# Minibinder variants against a Rieske domain-containing protein

The target is a Rieske domain-containing protein from Actinomycetes.

Target sequence: MSDTEEGWCALTDASEVEEDDVVCVNLRGHAYAVFNIGGDYYVTDDCCTHQEASLSEGYVQDDTVECPRHQGVFHIPTGKAMGPPLTRPLRVHQARVDHGKVWVRVSE

Starting minibinder: SISREVVREARRRILAFIRQFARENGGNTDPGDFRRFLRERLPALREELFPLIPPEAYPEVERRINRLADKAVRFFAAQ

All structures and outcomes here are computed predictions, not measurements.

## Trial 1: arginine 4 to proline

Binder Arg4, in helix 1, lies against target Glu19 and forms salt bridges with it and Asp20. In the proline mutant, predicted target binding is diminished. The variant cannot be placed reliably on the target. Proline removes the positive charge and may also distort the start of the helix. The starting design remains the reference, the best design so far.

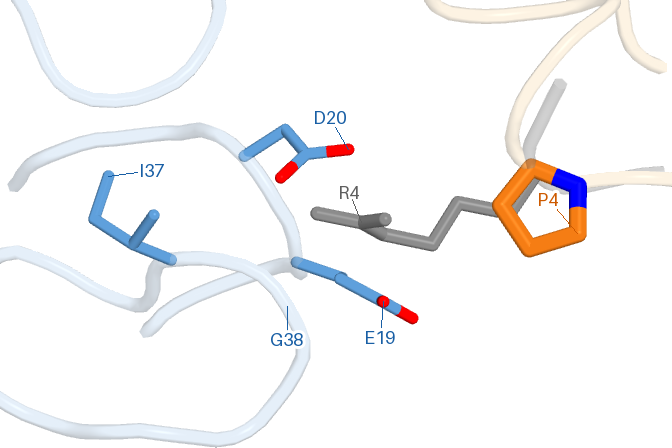
Arginine 4 (gray) to proline (orange), with target Glu19, Asp20, Ile37 and Gly38 in blue. Each close-up shows one of several predicted models, with close polar atoms joined by dashes; the discussion ignores those that don't recur across predictions.

## Trial 2: arginine 67 to tyrosine

Binder Arg67, in helix 3, rests on target Glu18 and pairs with the charges of Glu18 and Asp21. With tyrosine here, the modelled association seems to hold. Tyr67 lies against target Asp21 and hydrogen-bonds to it, which may offset the lost salt bridges. Elsewhere, binder Arg12 settles onto target Gln61, and binder Arg4 loses its bridge to target Asp20. The edit is not kept.

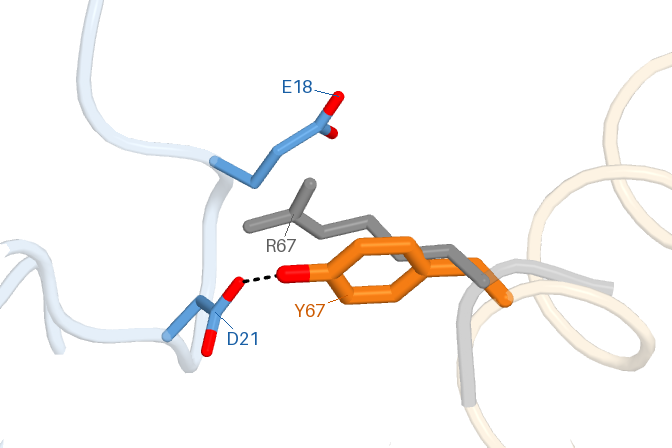
Arginine 67 to tyrosine, with target Glu18 and Asp21.

## Trial 3: arginine 4 to lysine, arginine 64 to glutamate

Binder Arg4 pairs with target Glu19 and Asp20, while binder Arg64, in helix 3, hydrogen-bonds to the Glu19 backbone. The double variant is predicted to bind the target worse, and is set aside. No dependable complex emerges. Glutamate could be repelled by this acidic stretch, and lysine has less reach than arginine, but their effects cannot be separated.

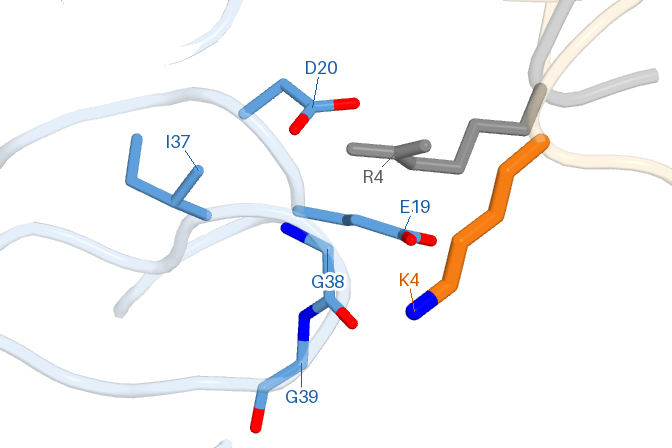
Arginine 4 to lysine, overlaid on the reference pose near target Glu19 and Asp20.

## Trial 4: lysine 71 to histidine, glutamine 79 to methionine

Binder Lys71, in helix 3, forms a salt bridge with target Asp21, and the binder's terminal Gln79 grazes target Pro68. Together the edits weaken predicted binding, so neither is kept. The binding geometry is uncertain. Histidine, shorter and mostly neutral, probably pairs poorly with aspartate, although methionine may also contribute.

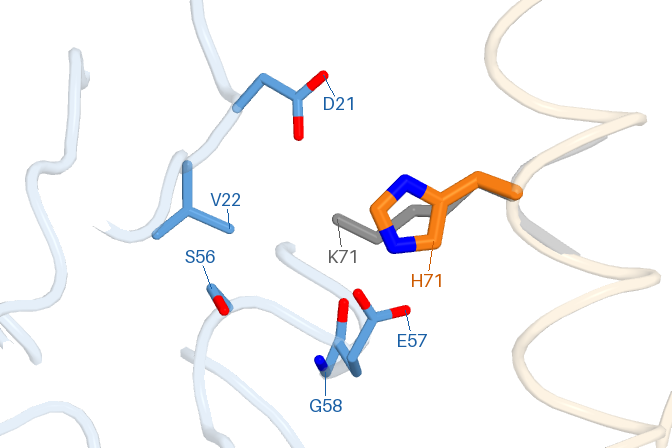
Lysine 71 to histidine, overlaid on the reference pose near target Asp21, Val22 and Glu57.

## Trial 5: alanine 78 to leucine

Binder Ala78, at the end of helix 3, only brushes target Pro68 and Arg69. The binder is modified with leucine here, and its predicted affinity rises sharply. Leu78 nestles against target Glu57 and Pro68. The larger nonpolar side chain likely fills space that alanine leaves open, covering the proline ring and the hydrocarbon part of the glutamate. This variant becomes the reference.

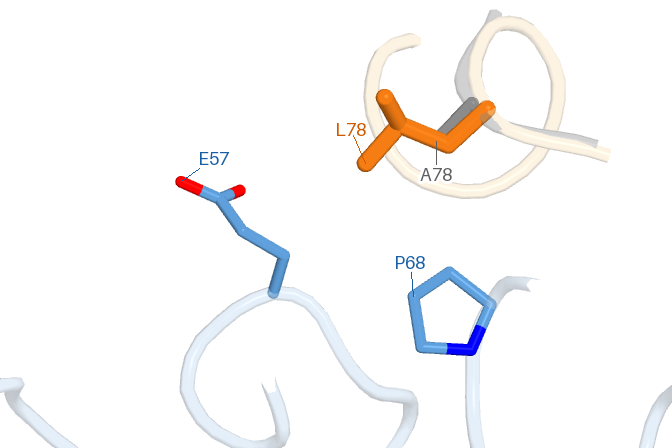
Alanine 78 to leucine, with target Glu57 and Pro68.

## Trial 6: arginine 8 to lysine, leucine 68 to isoleucine

Binder Arg8, in helix 1, forms a salt bridge with target Asp62; binder Leu68, in helix 3, has no lasting target contact. In the double mutant, computed target binding is enhanced. Lys8 keeps the bridge, Ile68 just reaches target Tyr59, and binder Gln79 gains a hydrogen bond to the backbone of target Pro68. A subtle change in helix seating may explain the gain, though neither edit can be credited alone. Both enter the reference.

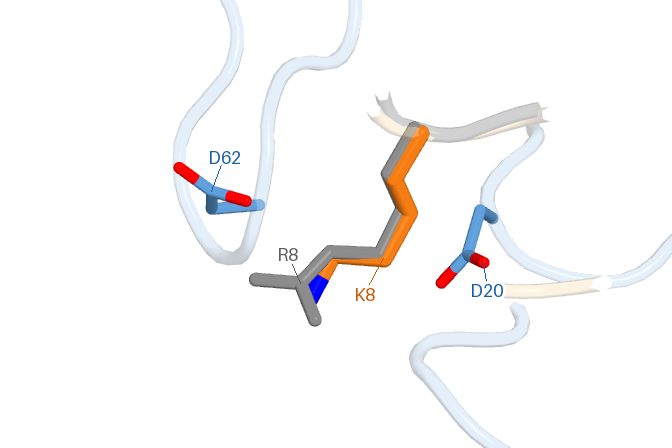
Arginine 8 to lysine, with target Asp20 and Asp62.

## Trial 7: arginine 12 to glutamate, arginine 63 to lysine

Binder Arg12, in helix 1, lies on target Gln61, hydrogen-bonds to it through its own backbone, and pairs with target Asp62. Binder Arg63, in helix 3, pairs with target Glu18. With these edits, the modelled association seems to deteriorate severely. Glu12 puts a negative charge beside Asp62, and Lys63 makes no sustained contact. Repulsion and the missing salt bridges plausibly add up. The reference stands.

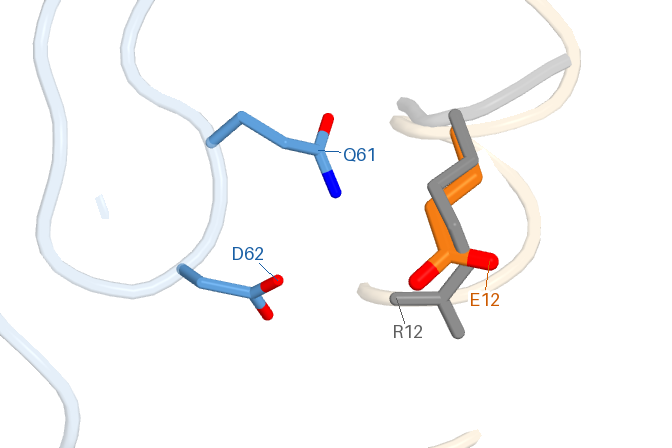
Arginine 12 to glutamate, with target Gln61 and Asp62.

## Trial 8: lysine 8 to arginine, arginine 11 to glycine

Binder Lys8 pairs with target Asp62. One helical turn away, Arg11 lies across target Asp20, Tyr59 and Gln61, hydrogen-bonding to the Asp20 backbone and, through its own backbone, to Tyr59. The variant is predicted to bind the target far worse, and is dropped.

Arg8 switches to target Asp20, and Gly11 merely skims Gln61. Binder Arg64 moves its hydrogen bonding from the backbone of target Glu19 to those of Asp20 and Val60, while binder Arg67 loses its bridge to target Glu18. Removing the long side chain at 11 may unsettle the surrounding contacts.

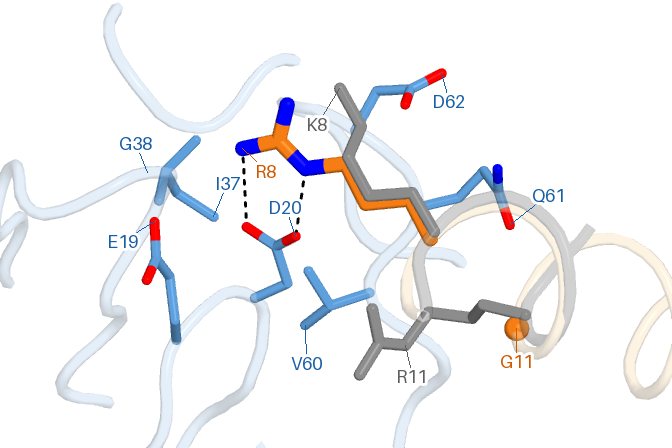
Lysine 8 to arginine and arginine 11 to glycine, with target Asp20, Gln61 and Asp62.

## Trial 9: arginine 11 to glycine

Binder Arg11, spanning target Asp20, Tyr59 and Gln61, is now edited alone. Glycine greatly weakens predicted binding. Gly11 has no persistent contact, binder Leu15 loses its backbone hydrogen bond to target Tyr59, and binder Phe75 leaves target Gly58. New contacts, including binder Ile68 against Tyr59, apparently fail to replace what arginine supplies in this sequence. The reference keeps Arg11.

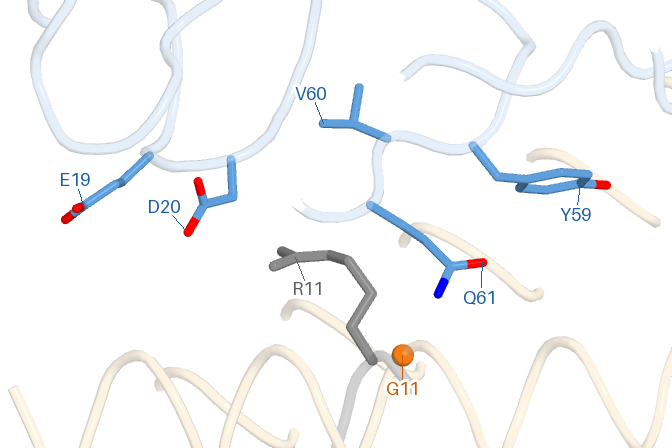
Arginine 11 to glycine, with target Asp20, Tyr59 and Gln61.

## Trial 10: arginine 39 to glutamate

Binder Arg39 sits in helix 2 without any regular target contact. Its charge is reversed, and the computed affinity holds steady. Glu39 also stays clear of the target, probably why an acid is tolerated here. The reference is unchanged.

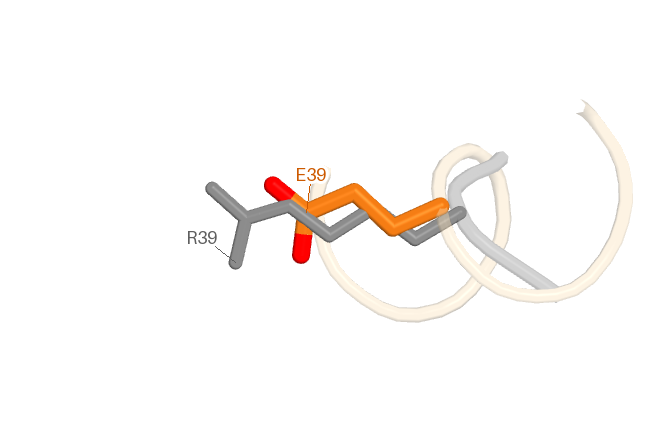
Arginine 39 to glutamate, with no target residue near enough to draw.

## Trial 11: isoleucine 14 to alanine, aspartate 70 to glutamate

Binder Ile14, in helix 1, lightly touches target Tyr59, and binder Asp70, in helix 3, has no stable target partner. In this mutant, predicted target binding is greatly diminished. There is no trustworthy bound arrangement, and the sparse original contacts do not explain the loss. Ile14 might support the binder's own fold, but this pair of edits cannot establish that. Both are discarded.

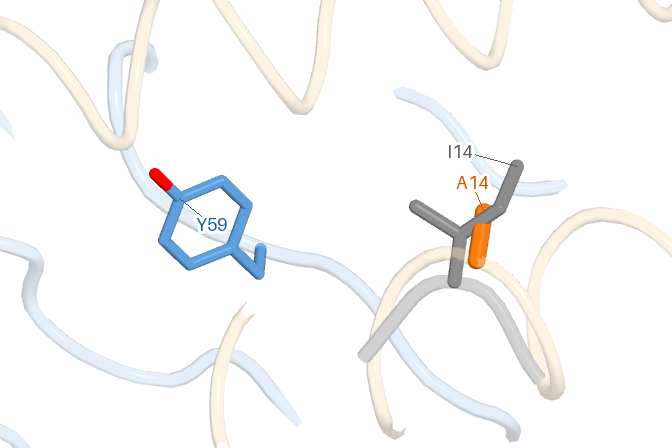
Isoleucine 14 to alanine, with target Tyr59.

## Trial 12: arginine 11 to glycine, arginine 39 to glutamate

Binder Arg11 contacts target Asp20, Tyr59 and Gln61, whereas binder Arg39 is off the interface. With both edits, the modelled association seems to hold. Gly11 retains the backbone hydrogen bond to Tyr59, and binder Ile68 leans on that tyrosine. Binder Arg64 trades its bond to the target Glu19 backbone for a salt bridge with Asp20.

Compared with trial 9, Glu39 thus offsets the cost of glycine. It has no steady target contact, so the effect is presumably indirect. The reference stays as it is.

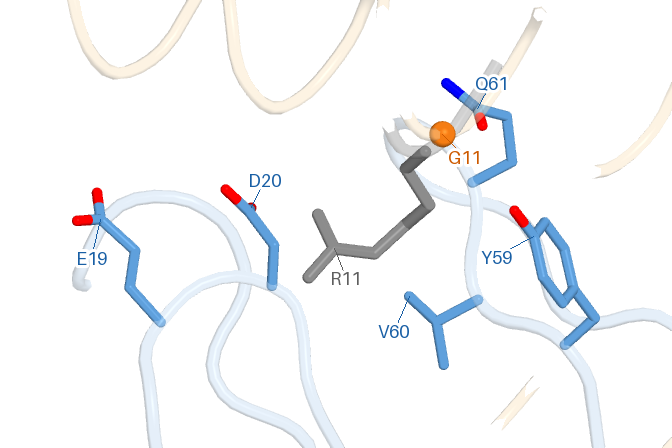
Arginine 11 to glycine, with target Glu19, Asp20, Tyr59 and Gln61.

## Trial 13: arginine 19 to serine

Binder Arg19, in helix 1, forms a salt bridge with target Glu66. The serine variant is expected to bind the target worse. Ser19 finds no lasting partner, and binder Gln79 loses its hydrogen bond to the target Pro68 backbone. A short, neutral side chain seems unable to replace the ion pair, and Arg19 stays.

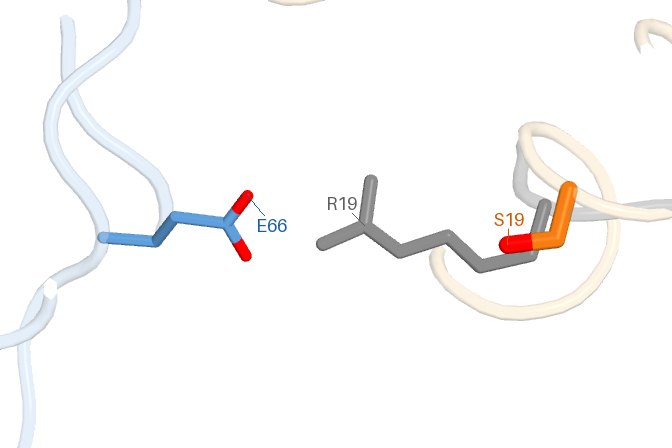
Arginine 19 to serine, with target Glu66.

## Trial 14: isoleucine 14 to valine, arginine 19 to methionine, lysine 71 to histidine, glutamine 79 to lysine

Binder Ile14 grazes target Tyr59, and binder Arg19 and Lys71 pair with target Glu66 and Asp21, respectively. Binder Gln79 hydrogen-bonds to target Gln71 and the Pro68 backbone. These edits strongly weaken predicted binding, and none is kept. The variant's placement is unresolved. Removing positive charges opposite target acids is a plausible cause, consistent with trials 4 and 13, but no single edit is isolated.

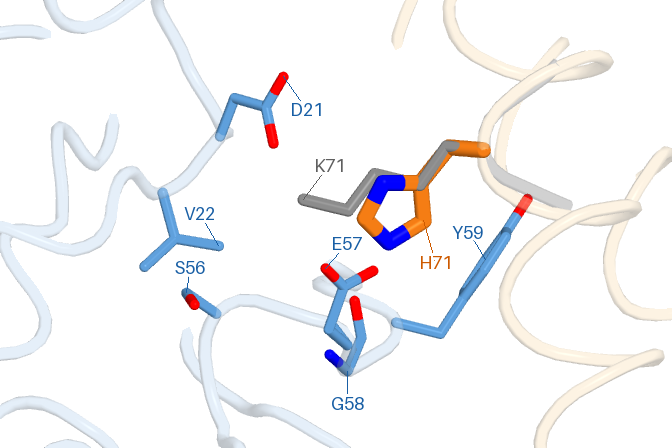
Lysine 71 to histidine, overlaid on the reference pose near target Asp21, Glu57 and Tyr59.

## Trial 15: arginine 63 to histidine

Binder Arg63 forms a salt bridge with Glu18 in a target loop. Histidine takes its place, and the computed affinity falls steeply. His63 makes only glancing contact with Glu18. Lysine also misses this bridge in trial 7, suggesting that arginine's reach and broad guanidinium group matter along with its charge. The reference retains Arg63.

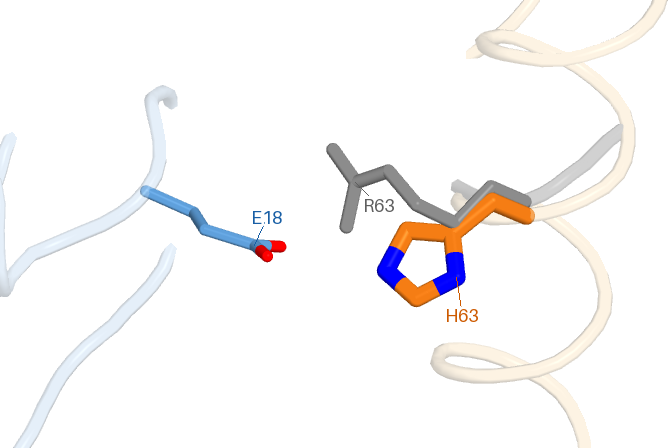
Arginine 63 to histidine, with target Glu18.

## Trial 16: lysine 8 to arginine, arginine 11 to glycine, glycine 26 to proline, arginine 39 to glutamate

Binder Lys8 pairs with target Asp62, and binder Arg11 spans target Asp20, Tyr59 and Gln61. Binder Gly26, in a loop, and Arg39 have no regular target contacts. In the combined mutant, predicted target binding is enhanced, and all four edits enter the reference.

Arg8 bridges to target Asp20 and hydrogen-bonds through its backbone to Gln61, while Gly11 keeps the backbone bond to Tyr59. Binder Arg4 gives up Asp20 and rests on target Gly38, and binder Ile68 presses on Tyr59. Hydrogen bonds from binder Leu15 to target Tyr59 and from binder Arg64 to the target Glu19 backbone are lost. Pro26 and Glu39 remain off the interface. Proline may stiffen its loop, but this variant differs from trial 12 at both 8 and 26, so the credit cannot be assigned.

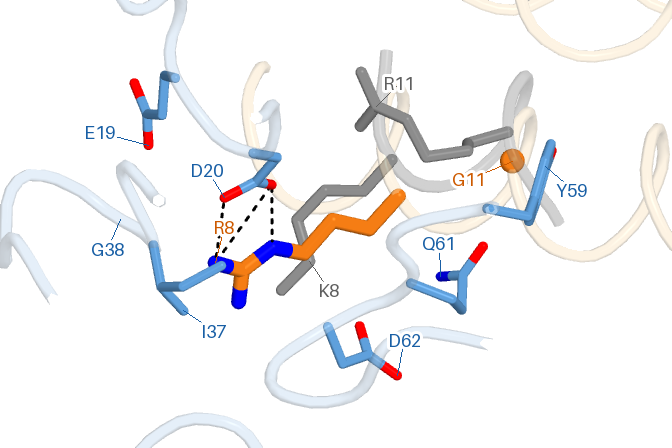
Arginine 11 to glycine and lysine 8 to arginine, with target Asp20, Tyr59, Gln61 and Asp62.

## The resulting design

The trial 16 variant ranks best overall, with a confidently modelled interface and far better predicted binding than the start. It differs from the start by Gly11, Pro26, Glu39, Ile68 and Leu78.

Final sequence: SISREVVREAGRRILAFIRQFARENPGNTDPGDFRRFLEERLPALREELFPLIPPEAYPEVERRINRIADKAVRFFALQ

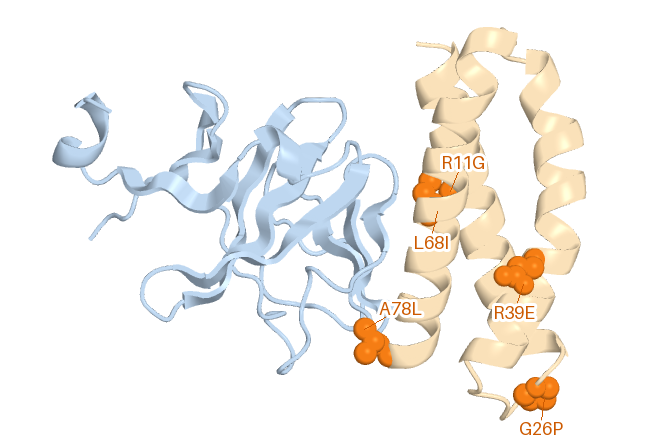
The final complex, with the target pale blue, the binder pale orange and side chains that differ from the start as orange spheres.

## What the predictions favor

The predictions favor long, positive side chains on helices 1 and 3, facing the target's acids. Binder Arg4, Arg8, Arg12 and Arg19 meet target Glu19, Asp20, Asp62 and Glu66, respectively. On helix 3, Arg63 meets target Glu18, Arg64 meets Glu19, Arg67 and Lys71 share Asp21, and Arg74 meets Glu57. Binder position 63 appears to need arginine, whereas 8 accepts lysine and 67 tolerates tyrosine.

They also favor nonpolar cover over target Tyr59 and Pro68, supplied by binder Leu15, Ile68, Phe75 and Leu78. Leucine at 78 gives the clearest single-edit gain.

The predictions disfavor proline at binder position 4, serine at 19 and histidine at 63. On evidence from combined edits only, they also argue against acids at 12 or 64, histidine at 71 and smaller side chains at 14. Glycine at 11 depends on context: it is costly alone, and is tolerated only in the variants that also carry Glu39, where its backbone still bonds to target Tyr59.